Target, a DUF192 domain-containing protein from Spirochaetaceae: MKYIHPRKNLILFLFSLFFAVSCSAGEKPLYDISINGEKIRVEIADTPESRQKGLMYRKSLPEDQGMLFIFEKEQKMSFWMKNTKIPLSIAYISKSGVIREIHNLTPLSQKAVQSSHSVLYALEVNQGYFDKKGIGEGDQVHFSF

Starting binder: HLSEEEKEIIKEIEEIIDAKLEVLEEIKDKAKERAKKSGGEEAKKIKMFIRILEMIISTLYLLLAILNEMLQ

The site on the target includes helical residues P48, E49, Q52 and K53 and loop residues Y57, K59, W80 and K82. The binder's first helix lies along target Y57 and K82, and its second covers target P48 to K53. All structures and binding outcomes here come from computation, not experiment. Each mutant is compared with the parent sequence, the best binder so far, and its changes are kept only if it does better.

The first mutant combines E26->D, K44->E and S58->T. Of the original residues, only S58 has a steady contact, hydrogen bonding to and packing against target E49. The predicted outcome for binding is essentially no change. T58 keeps the packing without the hydrogen bond, which suggests that the bond is dispensable.

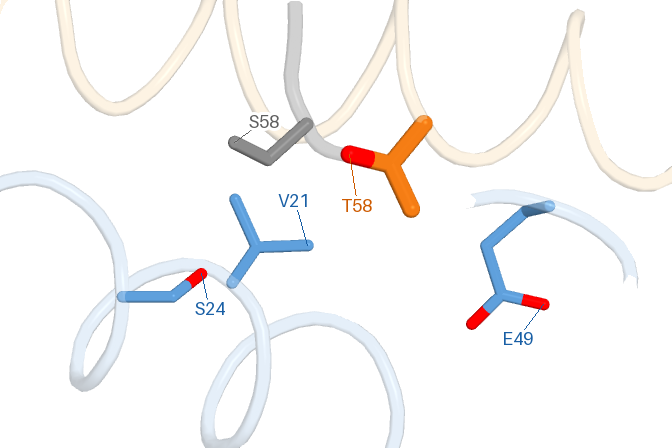
S58->T beside target V21, S24 and E49, with the old side chain gray, the new one orange and target residues blue. Each close-up shows one of several predicted models, with close polar atoms joined by dashes; some don't hold up in repeat predictions, and the text doesn't count them.

Next come E6->T, away from the interface, and Y61->L, whose tyrosine rests on target Q52 and K53. Adding these should make binding much weaker. The mutant has no reliable docked position, probably because leucine cannot cover those long side chains as a broad ring does.

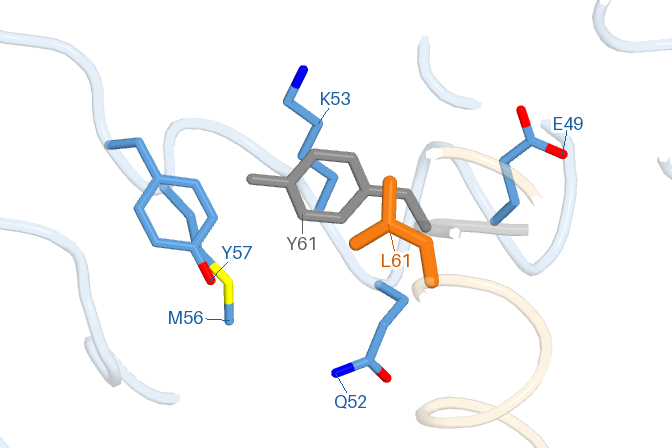
Y61->L with target E49, Q52, K53 and Y57.

E6->I is joined by E22->K and L64->Q. Binder E22 lies against target Y57, and L64 against target Q52. If we introduce these, we expect steady binding. K22 still lies on the ring, so its aliphatic stem may matter more than its charge. Q64 keeps the packing and adds a hydrogen bond to target Q52, without evident benefit.

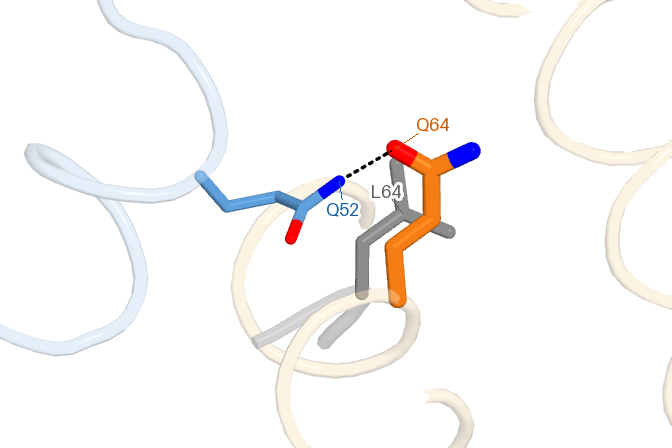
L64->Q next to target Q52.

D29->Y replaces a residue that grazes target Y57 and K59, and A65->W one that sits on target P48. Incorporating them is predicted to leave affinity about the same. Y29 leans on target K59, and W65 stays on the proline. Binder D18 and L21 gain contacts with target Y57, and E26 forms a salt bridge with target K59, so extra contacts need not bring a gain.

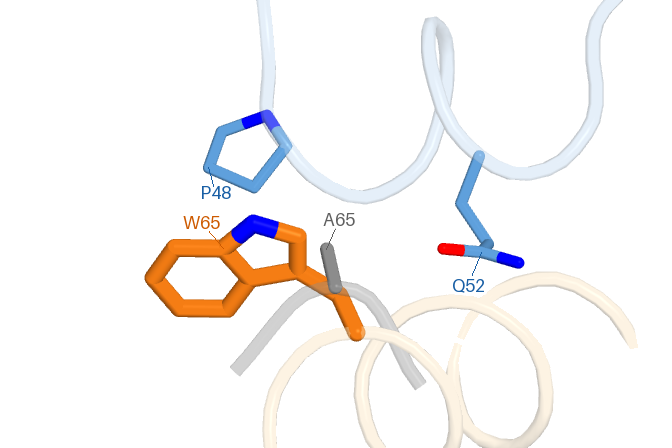
A65->W near target P48 and Q52.

The binder next receives L21->I, at the edge of target Y57, and L64->Y, on target Q52. The predicted outcome is a decline, with no dependable placement. The branched isoleucine may fit poorly, or the tyrosine may be too bulky, but the two cannot be separated.

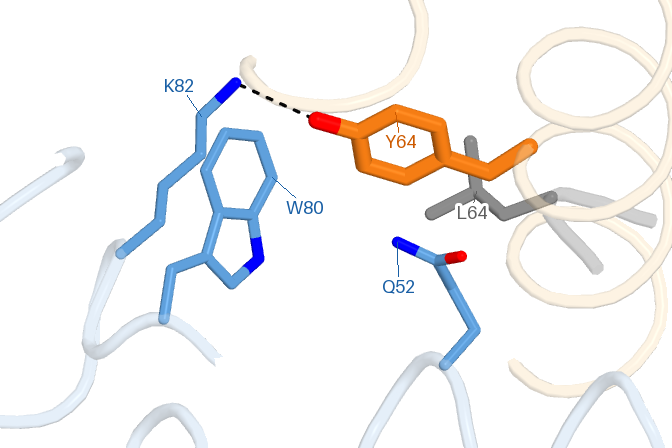
L64->Y with target Q52, W80 and K82.

L21->V, K28->E and Y61->D alter a light contact with target Y57, a positive charge close to target K53, and the ring on target Q52 and K53. Adding them should make binding far weaker. The pose becomes uncertain. Acids near a lysine look attractive, but apparently cannot offset losing the ring and shortening the leucine.

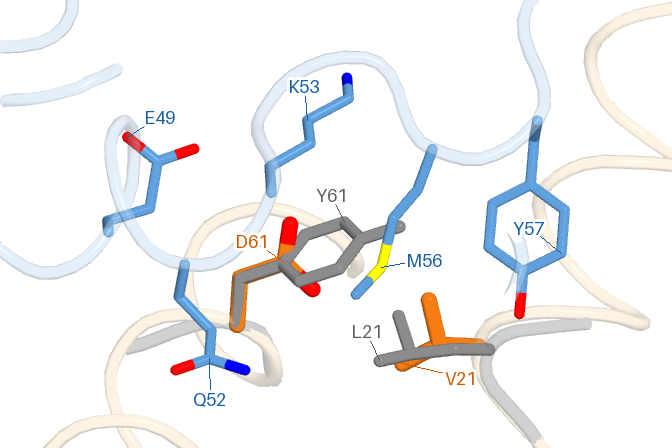
Y61->D and L21->V overlaid on the parent pose, with target Q52, K53 and Y57.

E22->F, S58->N, T59->V and A65->N replace residues touching target Y57, E49, L17 and P48, respectively. If we introduce them, we expect much looser binding. No convincing complex forms. Asparagine is a poor helix former and may suit neither second-helix position, though no single change can be blamed.

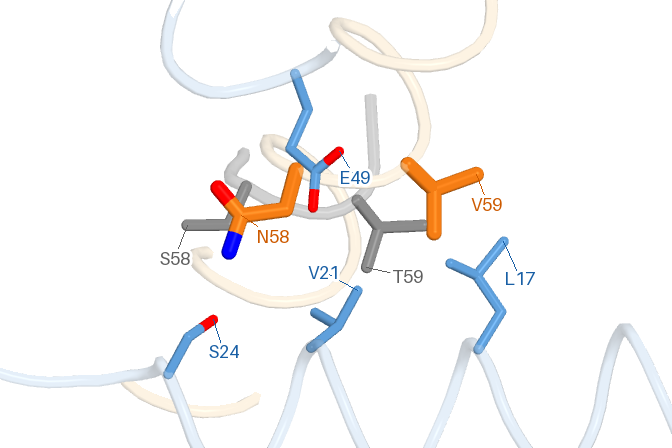
S58->N and T59->V near target L17, V21 and E49.

K11->R, outside the interface, comes with T59->P and L64->E, at residues packed against target L17 and Q52. Incorporating these is predicted to boost affinity, and the mutant becomes the parent sequence. The pose shifts, and P59 has no steady target contact. E64 stays on target Q52 and forms a salt bridge with target K82. Binder D29 pairs with target K59, L21 settles on target Y57, and D18 gains a backbone hydrogen bond with that tyrosine. Better charge pairing may help, as may a helix reshaped by proline.

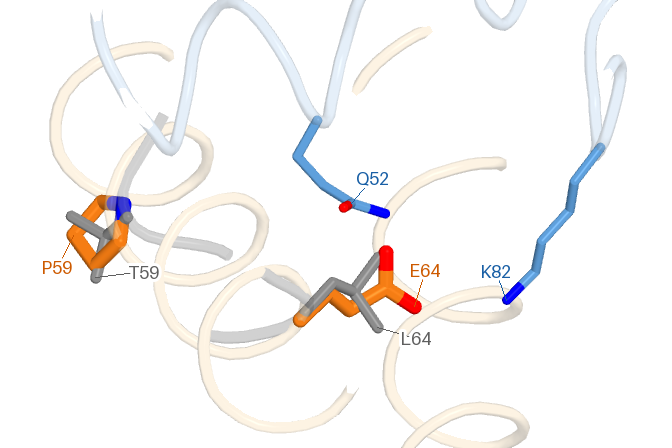
L64->E and T59->P, with the old binder overlaid on the new pose, near target Q52 and K82.

The next changes are D18->E, E22->G, K28->I and L62->V. Binder D18 bonds to target Y57 and K82, E22 lies on target Y57, K28 is near target K53, and L62 skims target P48 and E49. The predicted outcome is a steep decline, leaving no trustworthy pose. Glycine removes a side chain from the tyrosine, and the longer acid may misplace the salt bridge.

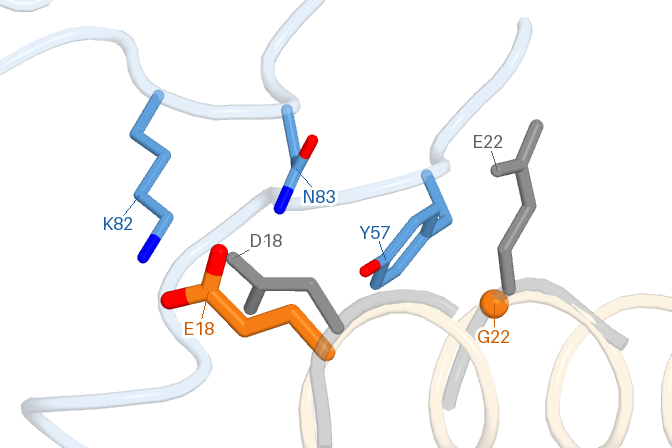
D18->E and E22->G overlaid on the parent pose, with target Y57, K82 and N83.

I57->A changes a residue with no steady target contact, and S58->T one that now only brushes target E49. Adding them should make binding tighter, and both are kept. T58 packs against target E49, and binder M48 reaches target F18. S58->T brought no gain in the first mutant, so the benefit may depend on the shifted pose or on A57.

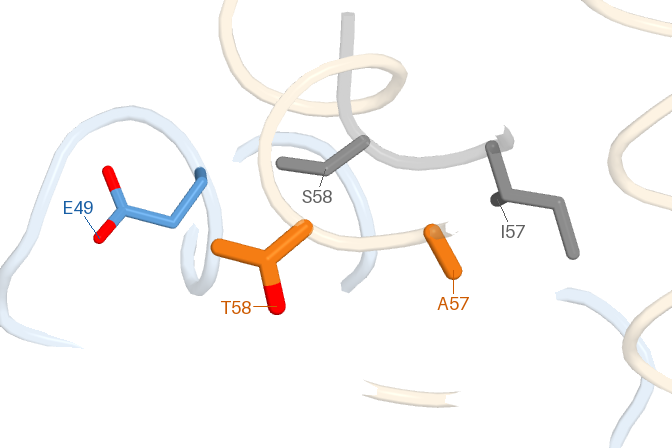
S58->T and I57->A near target E49.

D18->N, E22->K and E54->K replace the partner of target K82, a residue on target Y57, and one with no steady contact. If we introduce them, we expect far looser binding. The binder finds no clear position. K22 was tolerated earlier, so the likelier causes are the lost salt bridge or the combined loss of negative charge against a lysine-rich site.

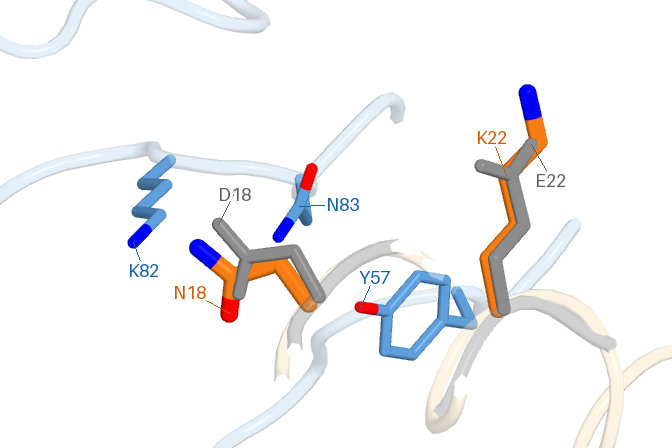
D18->N and E22->K overlaid on the parent pose, with target Y57, K82 and N83.

L21->R and L62->Q replace one leucine on target Y57 and another just reaching target P48 and E49. Incorporating them is predicted to reduce affinity sharply. Docking becomes unreliable, perhaps because polar side chains disrupt hydrophobic packing at the interface or between the binder's helices.

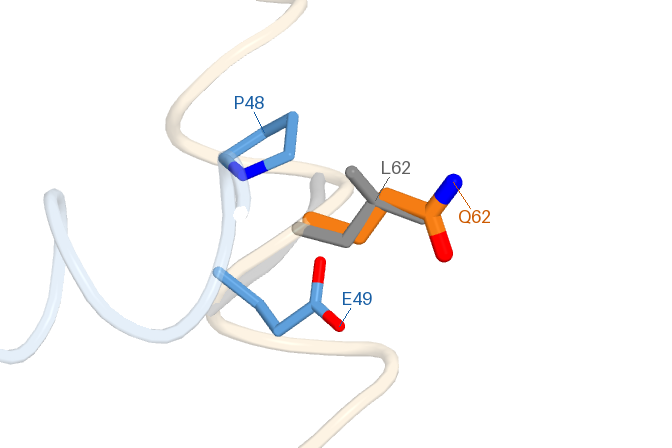
L62->Q overlaid on the parent pose, with target P48 and E49.

Another mutant carries E25->L and I52->Y. Binder E25 forms a salt bridge with target K53 and lies on target Y57, while I52 is at the fringe of target F18. The predicted outcome is a large decline, with no well-defined complex. Leucine cannot pair with the lysine, which is a plausible cause, though the bulkier Y52 may contribute.

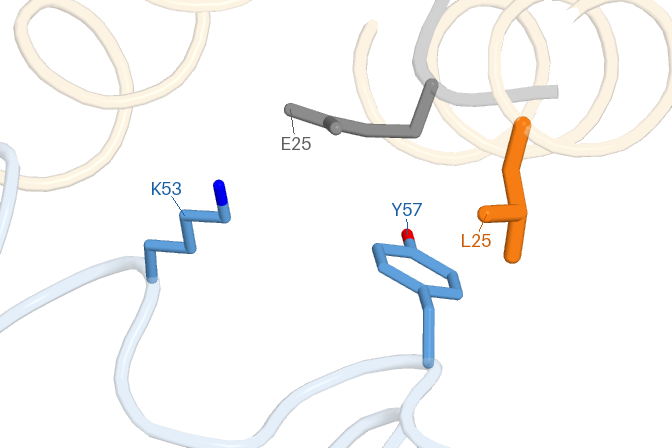
E25->L beside target K53 and Y57.

D18->Q, K47->M and A65->H alter the salt bridge to target K82, a faint contact with target A25, and packing on target P48 and Q52. Adding them should make binding much weaker. The placement is uncertain. Tryptophan was tolerated at binder position 65, so size alone is an unlikely explanation, and suspicion again falls on losing D18.

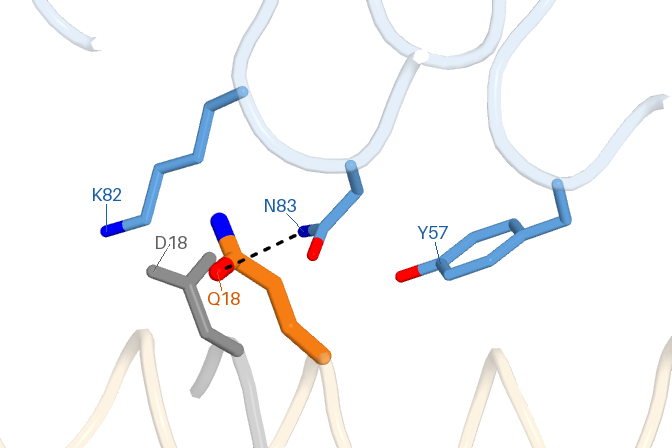
D18->Q with target Y57, K82 and N83.

E25->D, M48->I, R51->H and L62->F come together. Binder E25 touches target K53 and Y57, M48 target F18, R51 target S22 and A25, and L62, lightly, target P48 and E49. If we introduce these, we expect much looser binding. D25 stays on the tyrosine but loses the salt bridge, probably for lack of reach. I48 loses its contact, and binder Y61 leaves target Y57. H51 touches target V21 and A25 and F62 packs on target P48, evidently without compensating.

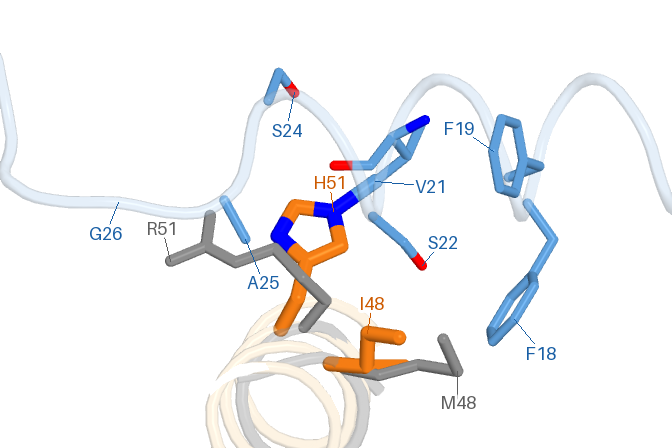
R51->H and M48->I near target F18, V21, S22 and A25.

A19->G, K20->I, L63->I and L67->F all replace residues without steady target contacts. Incorporating them is predicted to boost affinity, and this becomes the parent sequence. The new residues make no steady target contacts either, and binder M48 and M55 lose their packing on target F18 and V21. The contacts do not explain the gain, which may arise within the binder's own fold.

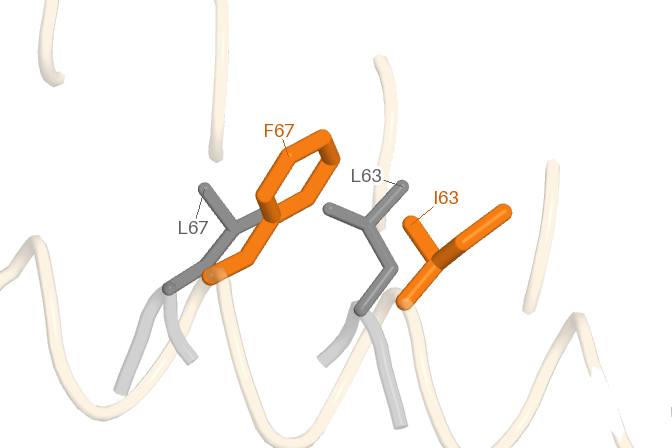
L63->I and L67->F, with no target residue close enough to draw.

The binder then receives R51->M, M55->F, A65->Q and N68->W. R51 hydrogen bonds to the backbone of target C23 and A25, and M55 grazes target S22. A65 sits on target P48 and Q52, while N68 hydrogen bonds to target Q52 and touches target W80. The predicted outcome is a large decline. M51 and F55 pack around target V21, Q65 keeps target Q52, and W68 lies on target S78 and W80. Binder E14 also gains a salt bridge to target K82. However, the hydrogen bonds from positions 51 and 68 disappear and binder E64 leaves target Q52, losses the new contacts probably cannot repay.

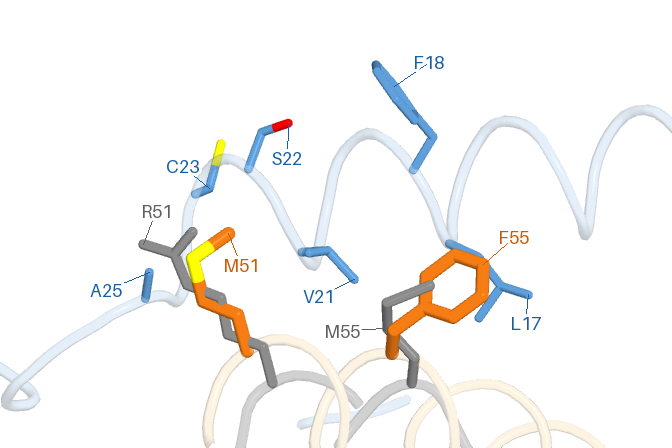
R51->M and M55->F near target L17, V21, C23 and A25.

The best design carries K11->R, A19->G, K20->I, I57->A, S58->T, T59->P, L63->I, L64->E and L67->F. It has a confidently modelled interface and is predicted to bind far better than the start.

Final binder: HLSEEEKEIIREIEEIIDGILEVLEEIKDKAKERAKKSGGEEAKKIKMFIRILEMIATPLYLIEAIFNEMLQ

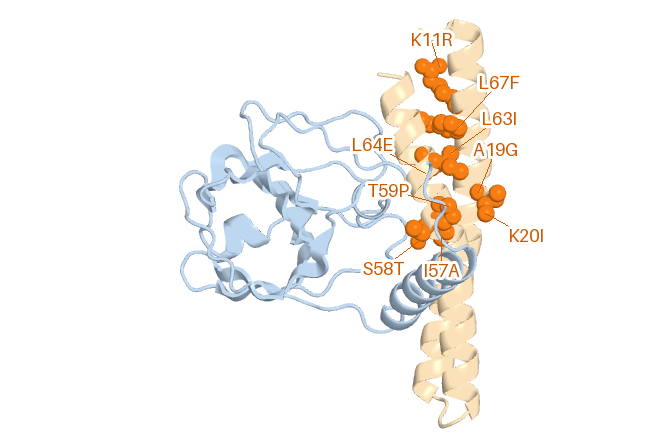
The final complex, with the target pale blue, the binder pale orange and side chains that differ from the start as orange spheres.

The predictions favor a first helix that offers acids to the target's lysines: binder D18 to target K82, E25 to target K53, and E26 and D29 to target K59. Length appears to matter along with charge at positions 18 and 25. Target Y57 is best covered by binder L21 and the stems of E22 and E25.

On the second helix, they favor the aromatic Y61, spanning target E49, Q52, K53 and Y57, with T58 against target E49 and E64 and A65 against target Q52. Binder R51 and N68 supply hydrogen bonds to the target backbone at C23 and A25 and to target Q52.

They disfavor shrinking binder Y61, replacing D18 or E25, disturbing L21 or L62, and trading hydrogen bonds for hydrophobic bulk. Every mutant combines several changes, so these preferences are inferences about individual positions.